Researcher: How does a minibinder grip a helical surface where exposed leucines lie among charged side chains, next to a polar loop? The target is a Fis family transcriptional regulator from Burkholderia.

Target sequence: MPDGYVRDLSLKHHLALAGCMTGDGNHHLLVELIRTTYLAFYLWEAGIGDANLGVFLDAEIILDRAVLRAEASRRWCVEAGEDEAVKALLRLHDSQIGSVSARTFIESRARLDRLLSVGRSSSPLARHKSTAKRSLP

Starting binder: MEDLREDFEELKRAVKELQENDDEDLADRVLELFEDIYDKILERIGNDEDYRRIIESLLERAKRSYEEKDYKAFATVGIKMIIVLDVIIKFLV

A model of the two together, with the target as the first chain:
């Protein structure tokens, strides 16, 4: 993928986390982090990136917790100590978008967009977590 | 891009010193540096509403702390400025 596009995308994701850590988070920034987590999972499922499933699950747990806090308190934040799980996900995703073909990236983006456009509430990780556990040797 | 990095290094030094010493002139310098860095960032990248909102929120919080003469709160905002700017400048290179 073009270097300028990759840089701008990585900046967008890391800045969203920074905003949520400095008291400047909002609904949009938290949703961007959630979308990034699911896109990274789709790319990983397509064979892009070297990680274990726990990276995606840990990031989702933290971001779901942040959503619940925000619904209760209207503060869209990631707490100190929670950011490392999200940073680990973002670092993986930086490597994914730096190495993935434009075709695979567009296909994975389209997969995510279709999931979100039909108003599904279920996590894509739940289905793939169950599949991964069934892949015992 | 070198002048932006030099300004950022000066900002980090000034904020670190301010954490240890209440100094109105130093707080003034931190505000000047942050505004100058922000102007330079806008020149180099397009103005994303989220970037602008985050930076402008930090600037407003810093100015309020300065006007209230709460230099401990001001230094805390300075650390947050550094967190945000570190991300932005890292990707501008």
């Amino acid at each position: 993928m073009p270097d300028g596009y990759v840089r701008d995308l990585s900046l967008k994701h890391h800045l969203a986390l920074a905003g949520c850590m400095t008291g400047d988070g909002n609904h949009h920034l938290l949703v961007e982090l959630i979308r990034t987590t699911y896109l990274a999972f789709y790319l990983w499922e397509a064979g892009i990136g070297d990680a274990n499933l726990g990276v995606f699950l840990d990031a989702e747990i933290i971001l779901d917790r942040a959503v619940l806090r925000a619904e209760a308190s209207r503060r869209w934040c990631v707490e100190a100590g929670e950011d490392e799980a999200v940073k680990a996900l973002l670092r993986l995703h930086d490597s994914q978008i730096g190495s993935v073909s434009a075709r695979t990236f567009i296909e994975s983006r389209a997969r995510l967009d279709r999931l979100l456009s039909v108003g599904r509430s279920s996590s894509p990780l739940a289905r793939h977590k169950s599949t991964a556990k069934r892949s015992l040797p | 891009m070198e002048d932006l990095r030099e300004d950022f290094e000066e900002l980090k030094r000034a904020v670190k010193e301010l954490q240890e010493n209440d100094d109105e002139d130093l707080a003034d310098r931190v505000l000047e540096l942050f505004e100058d860095i922000y102007d330079k960032i806008l020149e180099r990248i397009g103005n994303d509403e989220d970037y602008r909102r985050i930076i402008e929120s930090l600037l407003e919080r810093a100015k309020r702390s300065y006007e209230e003469k709460d230099y401990k709160a001001f230094a805390t905002v300075g650390i947050k400025m550094i967190i945000v700017l570190d991300v932005i400048i890292k990707f501008l290179v």

Modeller: The structures and binding effects discussed here are all computed, not measured. Initially, binder Y51, V87, I88 and F91 cover the patch around target L11 and L15, while binder R53, S57 and R61 make polar contacts with the target's T22–D24 loop.

Researcher: The first round mutates the binder with F91L. What happens?

Modeller: Predicted affinity is lower. On binder helix 4, phenylalanine spans target R7, S10, L11 and H14, whereas leucine reaches only S10 and L11. The smaller side chain probably covers too little.

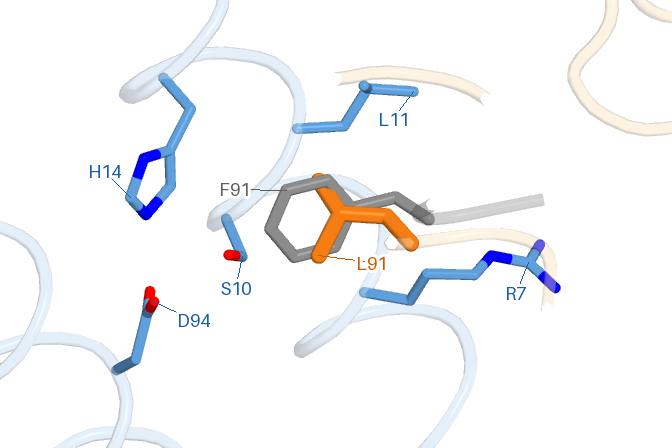
F91L near target R7, S10, L11 and H14, with the old side chain gray, the new one orange and target residues blue. Throughout, dashed lines are the polar contacts of just the one model drawn; the text follows the consensus of the predictions, so the two can differ.

Researcher: What about R61F+K80E?

Modeller: The modelled interface deteriorates sharply, and no reliable placement emerges. Binder R61 had a salt bridge to target D24, and binder K80 touched target T22. Removing both positive charges and adding an acid plausibly clashes with this acidic loop.

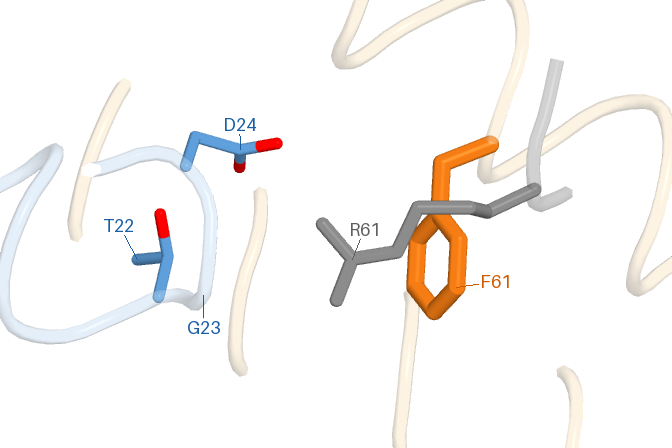
R61F laid onto the earlier pose, near target T22, G23 and D24.

Researcher: And L4V?

Modeller: It is computed to be favorable and becomes the running best. Neither residue at this helix 1 position holds a target contact. Binder L92 gains contact with target L11 and binder D50 loses its hydrogen bond to target H28, but the contacts don't explain the gain.

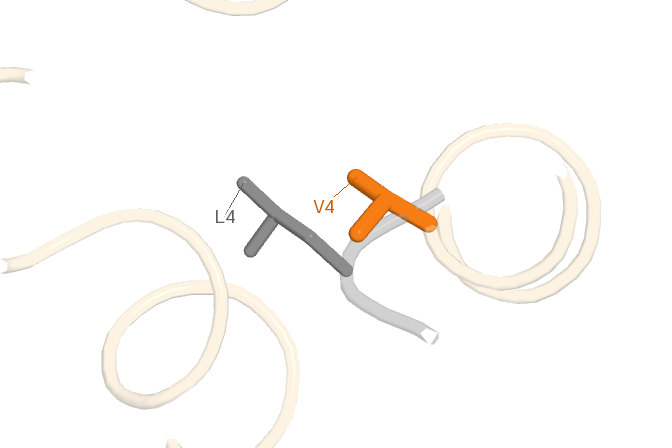
L4V, with no target residue close enough to draw.

Researcher: How does I88F+F91V fare?

Modeller: The pair is computed to be unfavorable. Binder F88 meets target L11 and L15 just as isoleucine did, while V91 trades target H14 for R7. Losing the ring at 91 may matter, though neither mutation is isolated.

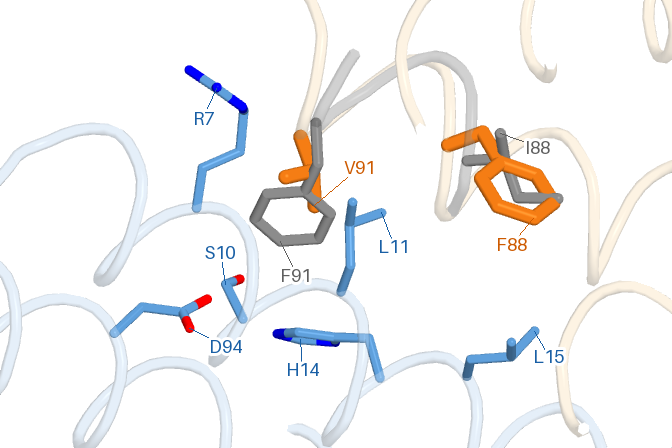
I88F+F91V near target S10, L11, H14 and L15.

Researcher: D50N+R61Y?

Modeller: Predicted affinity is far lower, with no dependable binding geometry. Binder D50 had rested against target L29. Tyrosine cannot reproduce binder R61's salt bridge to target D24, a possible cause.

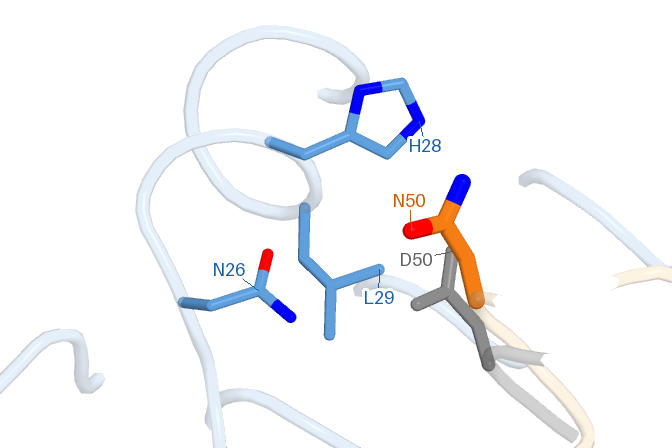
D50N near target N26, H28 and L29.

Researcher: What does R53N+V87I do?

Modeller: The modelled interface deteriorates. The shorter asparagine gives up binder R53's hydrogen bond to the target D24 backbone. Binder I87 touches target H14 and L15 as valine did, so its extra carbon apparently offers little compensation.

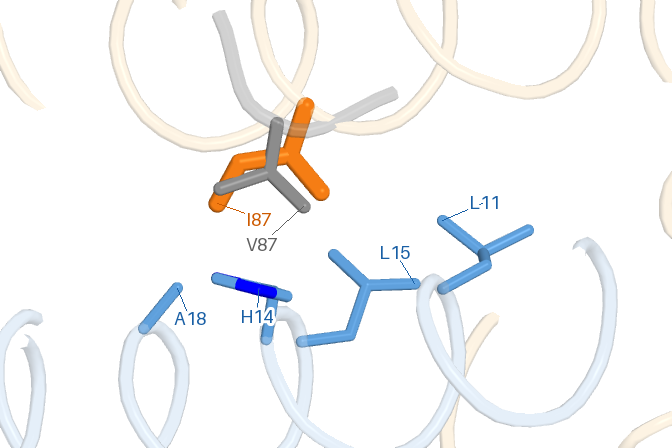
V87I near target L11, H14, L15 and A18.

Researcher: Next is Y51H+I88V.

Modeller: Predicted affinity is higher, and both mutations are carried forward. Each smaller side chain lets go of target L11. Binder H51, on helix 3, keeps target K12 and L15, and V88 keeps L15. Less bulk may let the helices settle better, but the contacts alone don't show why.

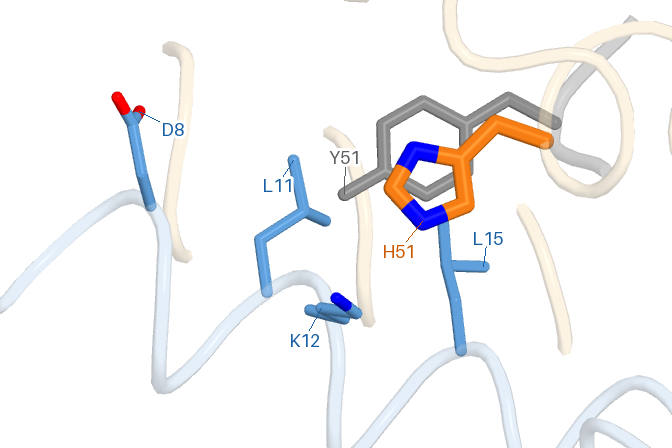
Y51H near target D8, L11, K12 and L15.

Researcher: K80M+V88E?

Modeller: This is computed to be strongly unfavorable, leaving the binder's position uncertain. Glutamate puts a charge where binder V88 met target L15, which is probably costly. Methionine also removes the positive charge beside target T22.

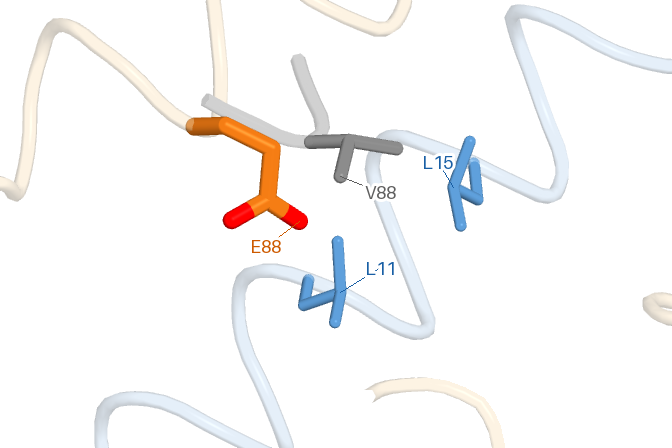
V88E laid onto the earlier pose, near target L11 and L15.

Researcher: How about D50H+L58S?

Modeller: The modelled interface deteriorates markedly. Binder D50 hydrogen-bonded to target N26 and touched L29, while histidine only grazes that region. Binder S58 gains a hydrogen bond to target D24, but replacing leucine may weaken the binder's own packing.

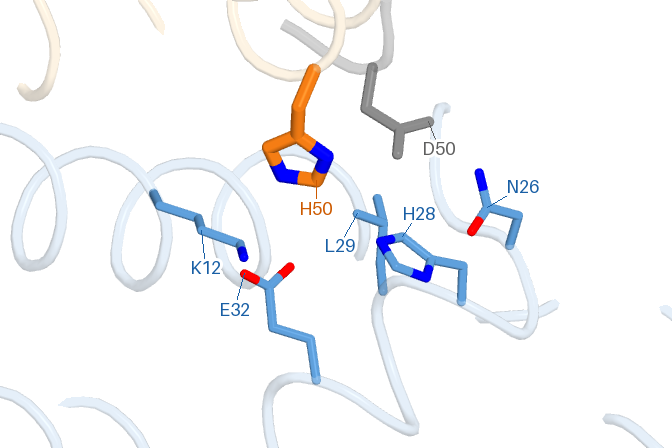
D50H near target N26, H28, L29 and E32.

Researcher: And R53V+F91Y?

Modeller: Predicted affinity is much lower. Binder Y91 adds hydrogen bonds to target H14 and D94 but loses R7. Valine cannot keep binder R53's bond to the target D24 backbone, and binder D50's bond to target N26 disappears. Those losses may outweigh the additions.

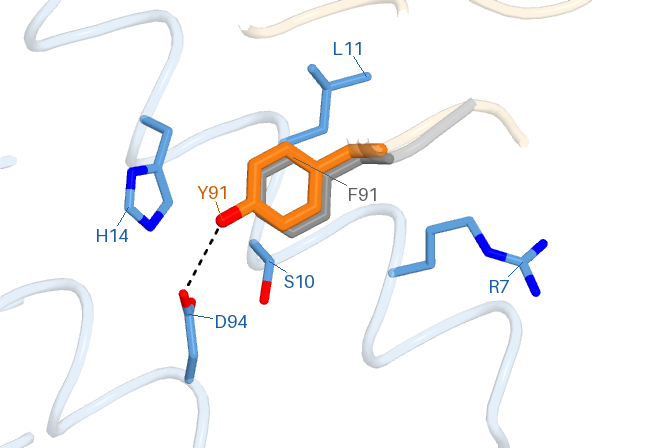
F91Y near target S10, L11, H14 and D94.

Researcher: What comes of H51F+R53P?

Modeller: A large deterioration in the modelled interface, with no trustworthy arrangement. Binder H51 had met target K12 and L15, and R53 the D24 backbone. Proline may distort helix 3, so phenylalanine's own effect is unclear.

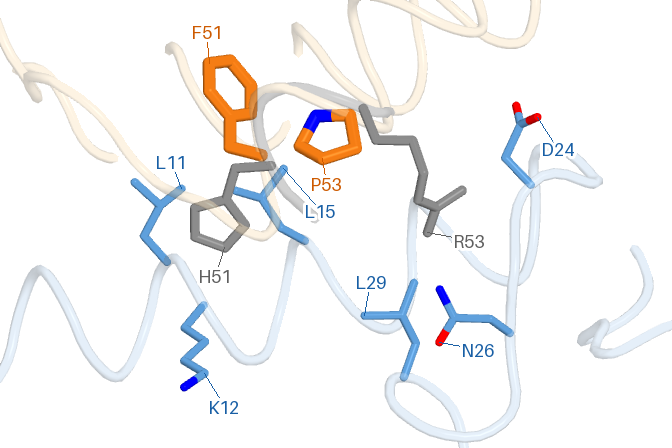
H51F+R53P near target K12, L15, D24 and L29.

Researcher: S57W+K80Q?

Modeller: The combination is computed to be highly unfavorable. Binder W57 lies against target D24 without serine's hydrogen bond. Binder Q80 still touches target T22, but binder R61 and I83 lose their hold on it. The bulky ring may crowd the loop.

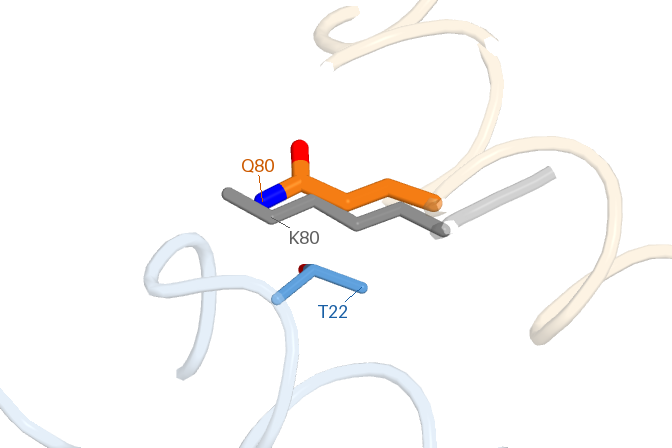
K80Q near target T22.

Researcher: What about L58I+R61L?

Modeller: Predicted affinity ends up far lower. Both new side chains only brush target D24. Arginine's salt bridge and its bond to the target T22 backbone vanish, as does binder S57's bond to D24. Binder K80 pairs with D24 instead, apparently an insufficient substitute.

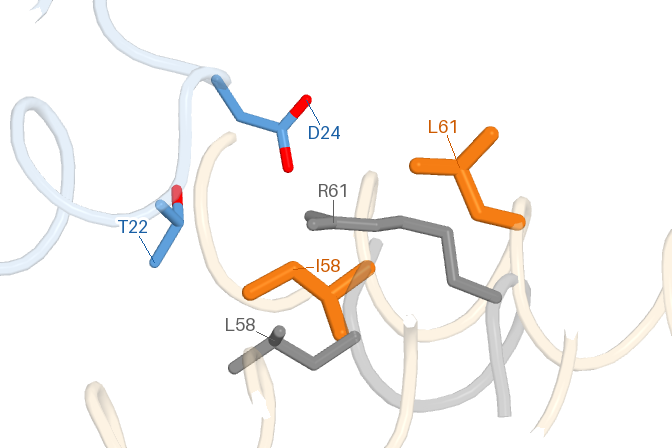
L58I+R61L near target T22 and D24.

Researcher: And D48F+D50Q?

Modeller: The modelled interface improves, making this the running best. In a binder loop, D48 had no lasting contact, whereas phenylalanine lies against target D8, L11 and K12. Binder Q50 touches target H28 and L29, with a backbone hydrogen bond to N26. Binder R44, on helix 2, now reaches target L11 and forms a salt bridge with D8, despite nearby R7. The broader coverage probably helps, though the mutations share the credit.

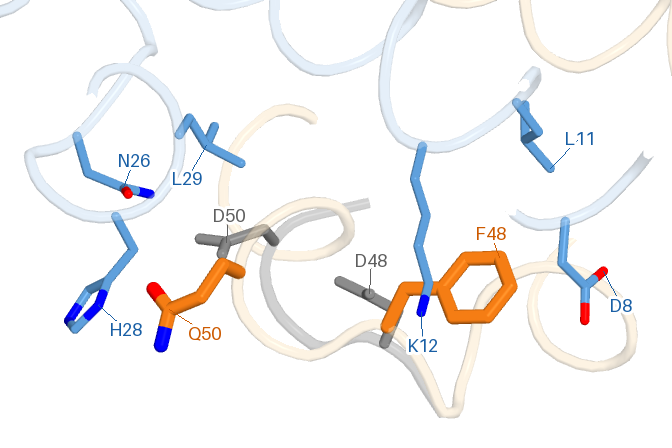
D48F+D50Q near target D8, L11, K12, N26, H28 and L29.

Researcher: F48Y+R61A?

Modeller: Predicted affinity is lower. Binder Y48 keeps target L11 and K12 but loses D8. Alanine cannot reach the target loop, and binder S57's bond to target D24 goes too, although binder K80 picks up a salt bridge there. Either end of the interface could be responsible.

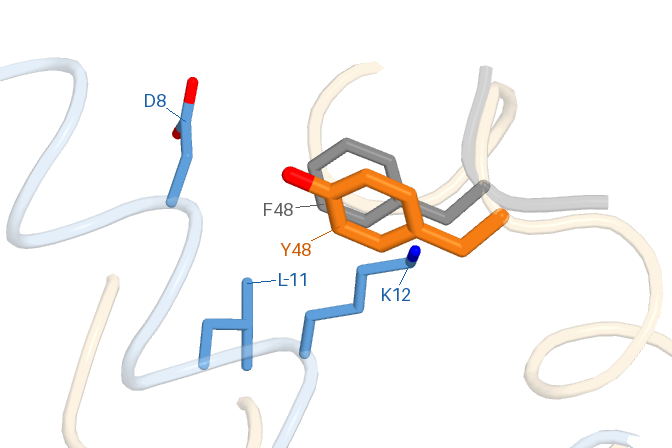
F48Y near target D8, L11 and K12.

Researcher: How does R44D+H51D turn out?

Modeller: It is computed to be very unfavorable. Binder D44 loses the salt bridge to target D8. Binder H51 had come to touch target K12, L15, A16 and L29, hydrogen-bonding to E32 and the K12 backbone, but aspartate retains only L15. Both new acids are plausibly repelled by the target's own.

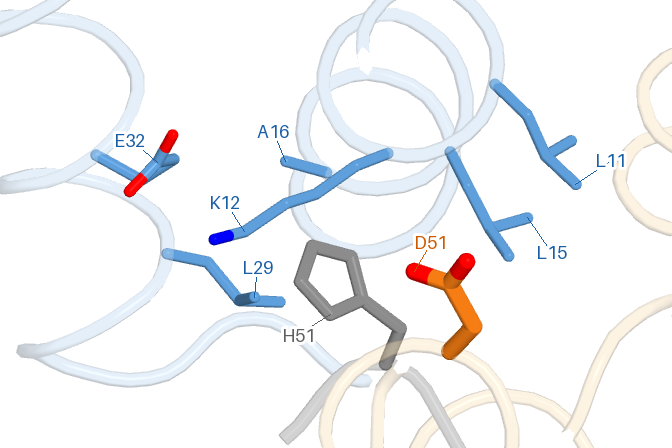
H51D near target K12, L15, A16, L29 and E32.

Researcher: L58V+F91Y?

Modeller: Predicted affinity is essentially unchanged, so the running best stays. Binder V58 still touches target D24, and Y91 still covers target S10 and L11, though the backbone bond to R7 is lost. These similar side chains seem tolerated here.

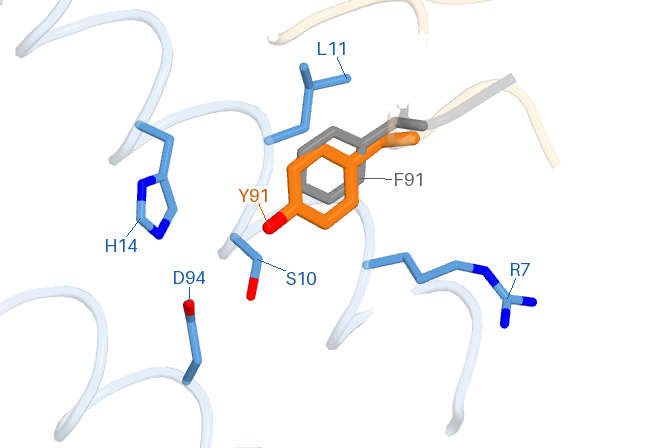
F91Y near target R7, S10, L11 and H14.

Researcher: What happens with F48Q+H51M?

Modeller: The modelled interface deteriorates severely. Binder Q48 merely skims target K12 and L15, M51 keeps only L15, and binder R44 disengages. Flexible chains seem poor replacements for these rings, and methionine lacks histidine's hydrogen bonding.

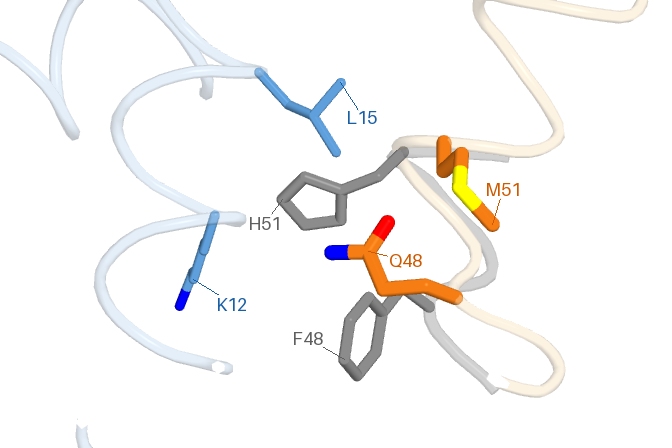
F48Q+H51M near target K12 and L15, with the old binder laid onto the new pose.

Researcher: And R61S+V84L?

Modeller: The result is computed to be unfavorable. Binder L84 extends valine's contact with target A18 to L15 and T22. Serine, however, falls short of the target loop, and binder S57 loses its bond to target D24. The same happened with R61A, which points to the missing arginine.

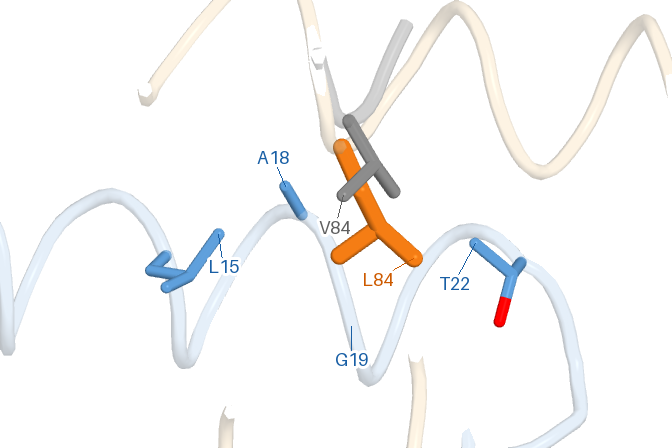
V84L near target L15, A18, G19 and T22.

Researcher: Which design is best overall?

Modeller: The one carrying L4V+D48F+D50Q+Y51H+I88V. Its predicted affinity is far higher than the start's, and its interface is modelled with confidence.

Final binder: MEDVREDFEELKRAVKELQENDDEDLADRVLELFEDIYDKILERIGNFEQHRRIIESLLERAKRSYEEKDYKAFATVGIKMIIVLDVVIKFLV

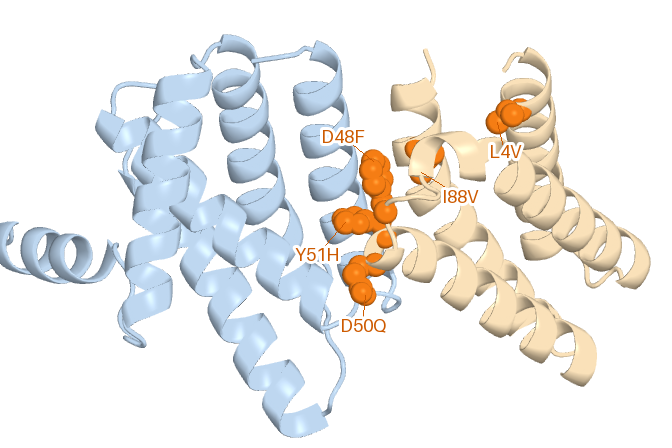
The final complex, with the target pale blue, the binder pale orange and side chains that differ from the start as orange spheres.

Researcher: So what does this target want from a binder?

Modeller: The predictions favor nonpolar coverage of target L11 and L15, with rings at binder 48 and 91 and compact hydrophobic residues at 54, 87 and 88. Around that patch, they favor binder R44 opposite target D8, Q50 beside target N26, H28 and L29, and H51, which both packs and hydrogen-bonds to target E32. At the target's T22–D24 loop, they favor the small hydrogen bond donor S57 and the positive R61 and K80. Every variant lacking R61 is predicted to bind more weakly.

They disfavor acids facing target L15 or its acidic residues, proline within helix 3, bulk at binder 57 and small aliphatic residues at 91. Most mutations come in pairs, so these preferences are largely inferences.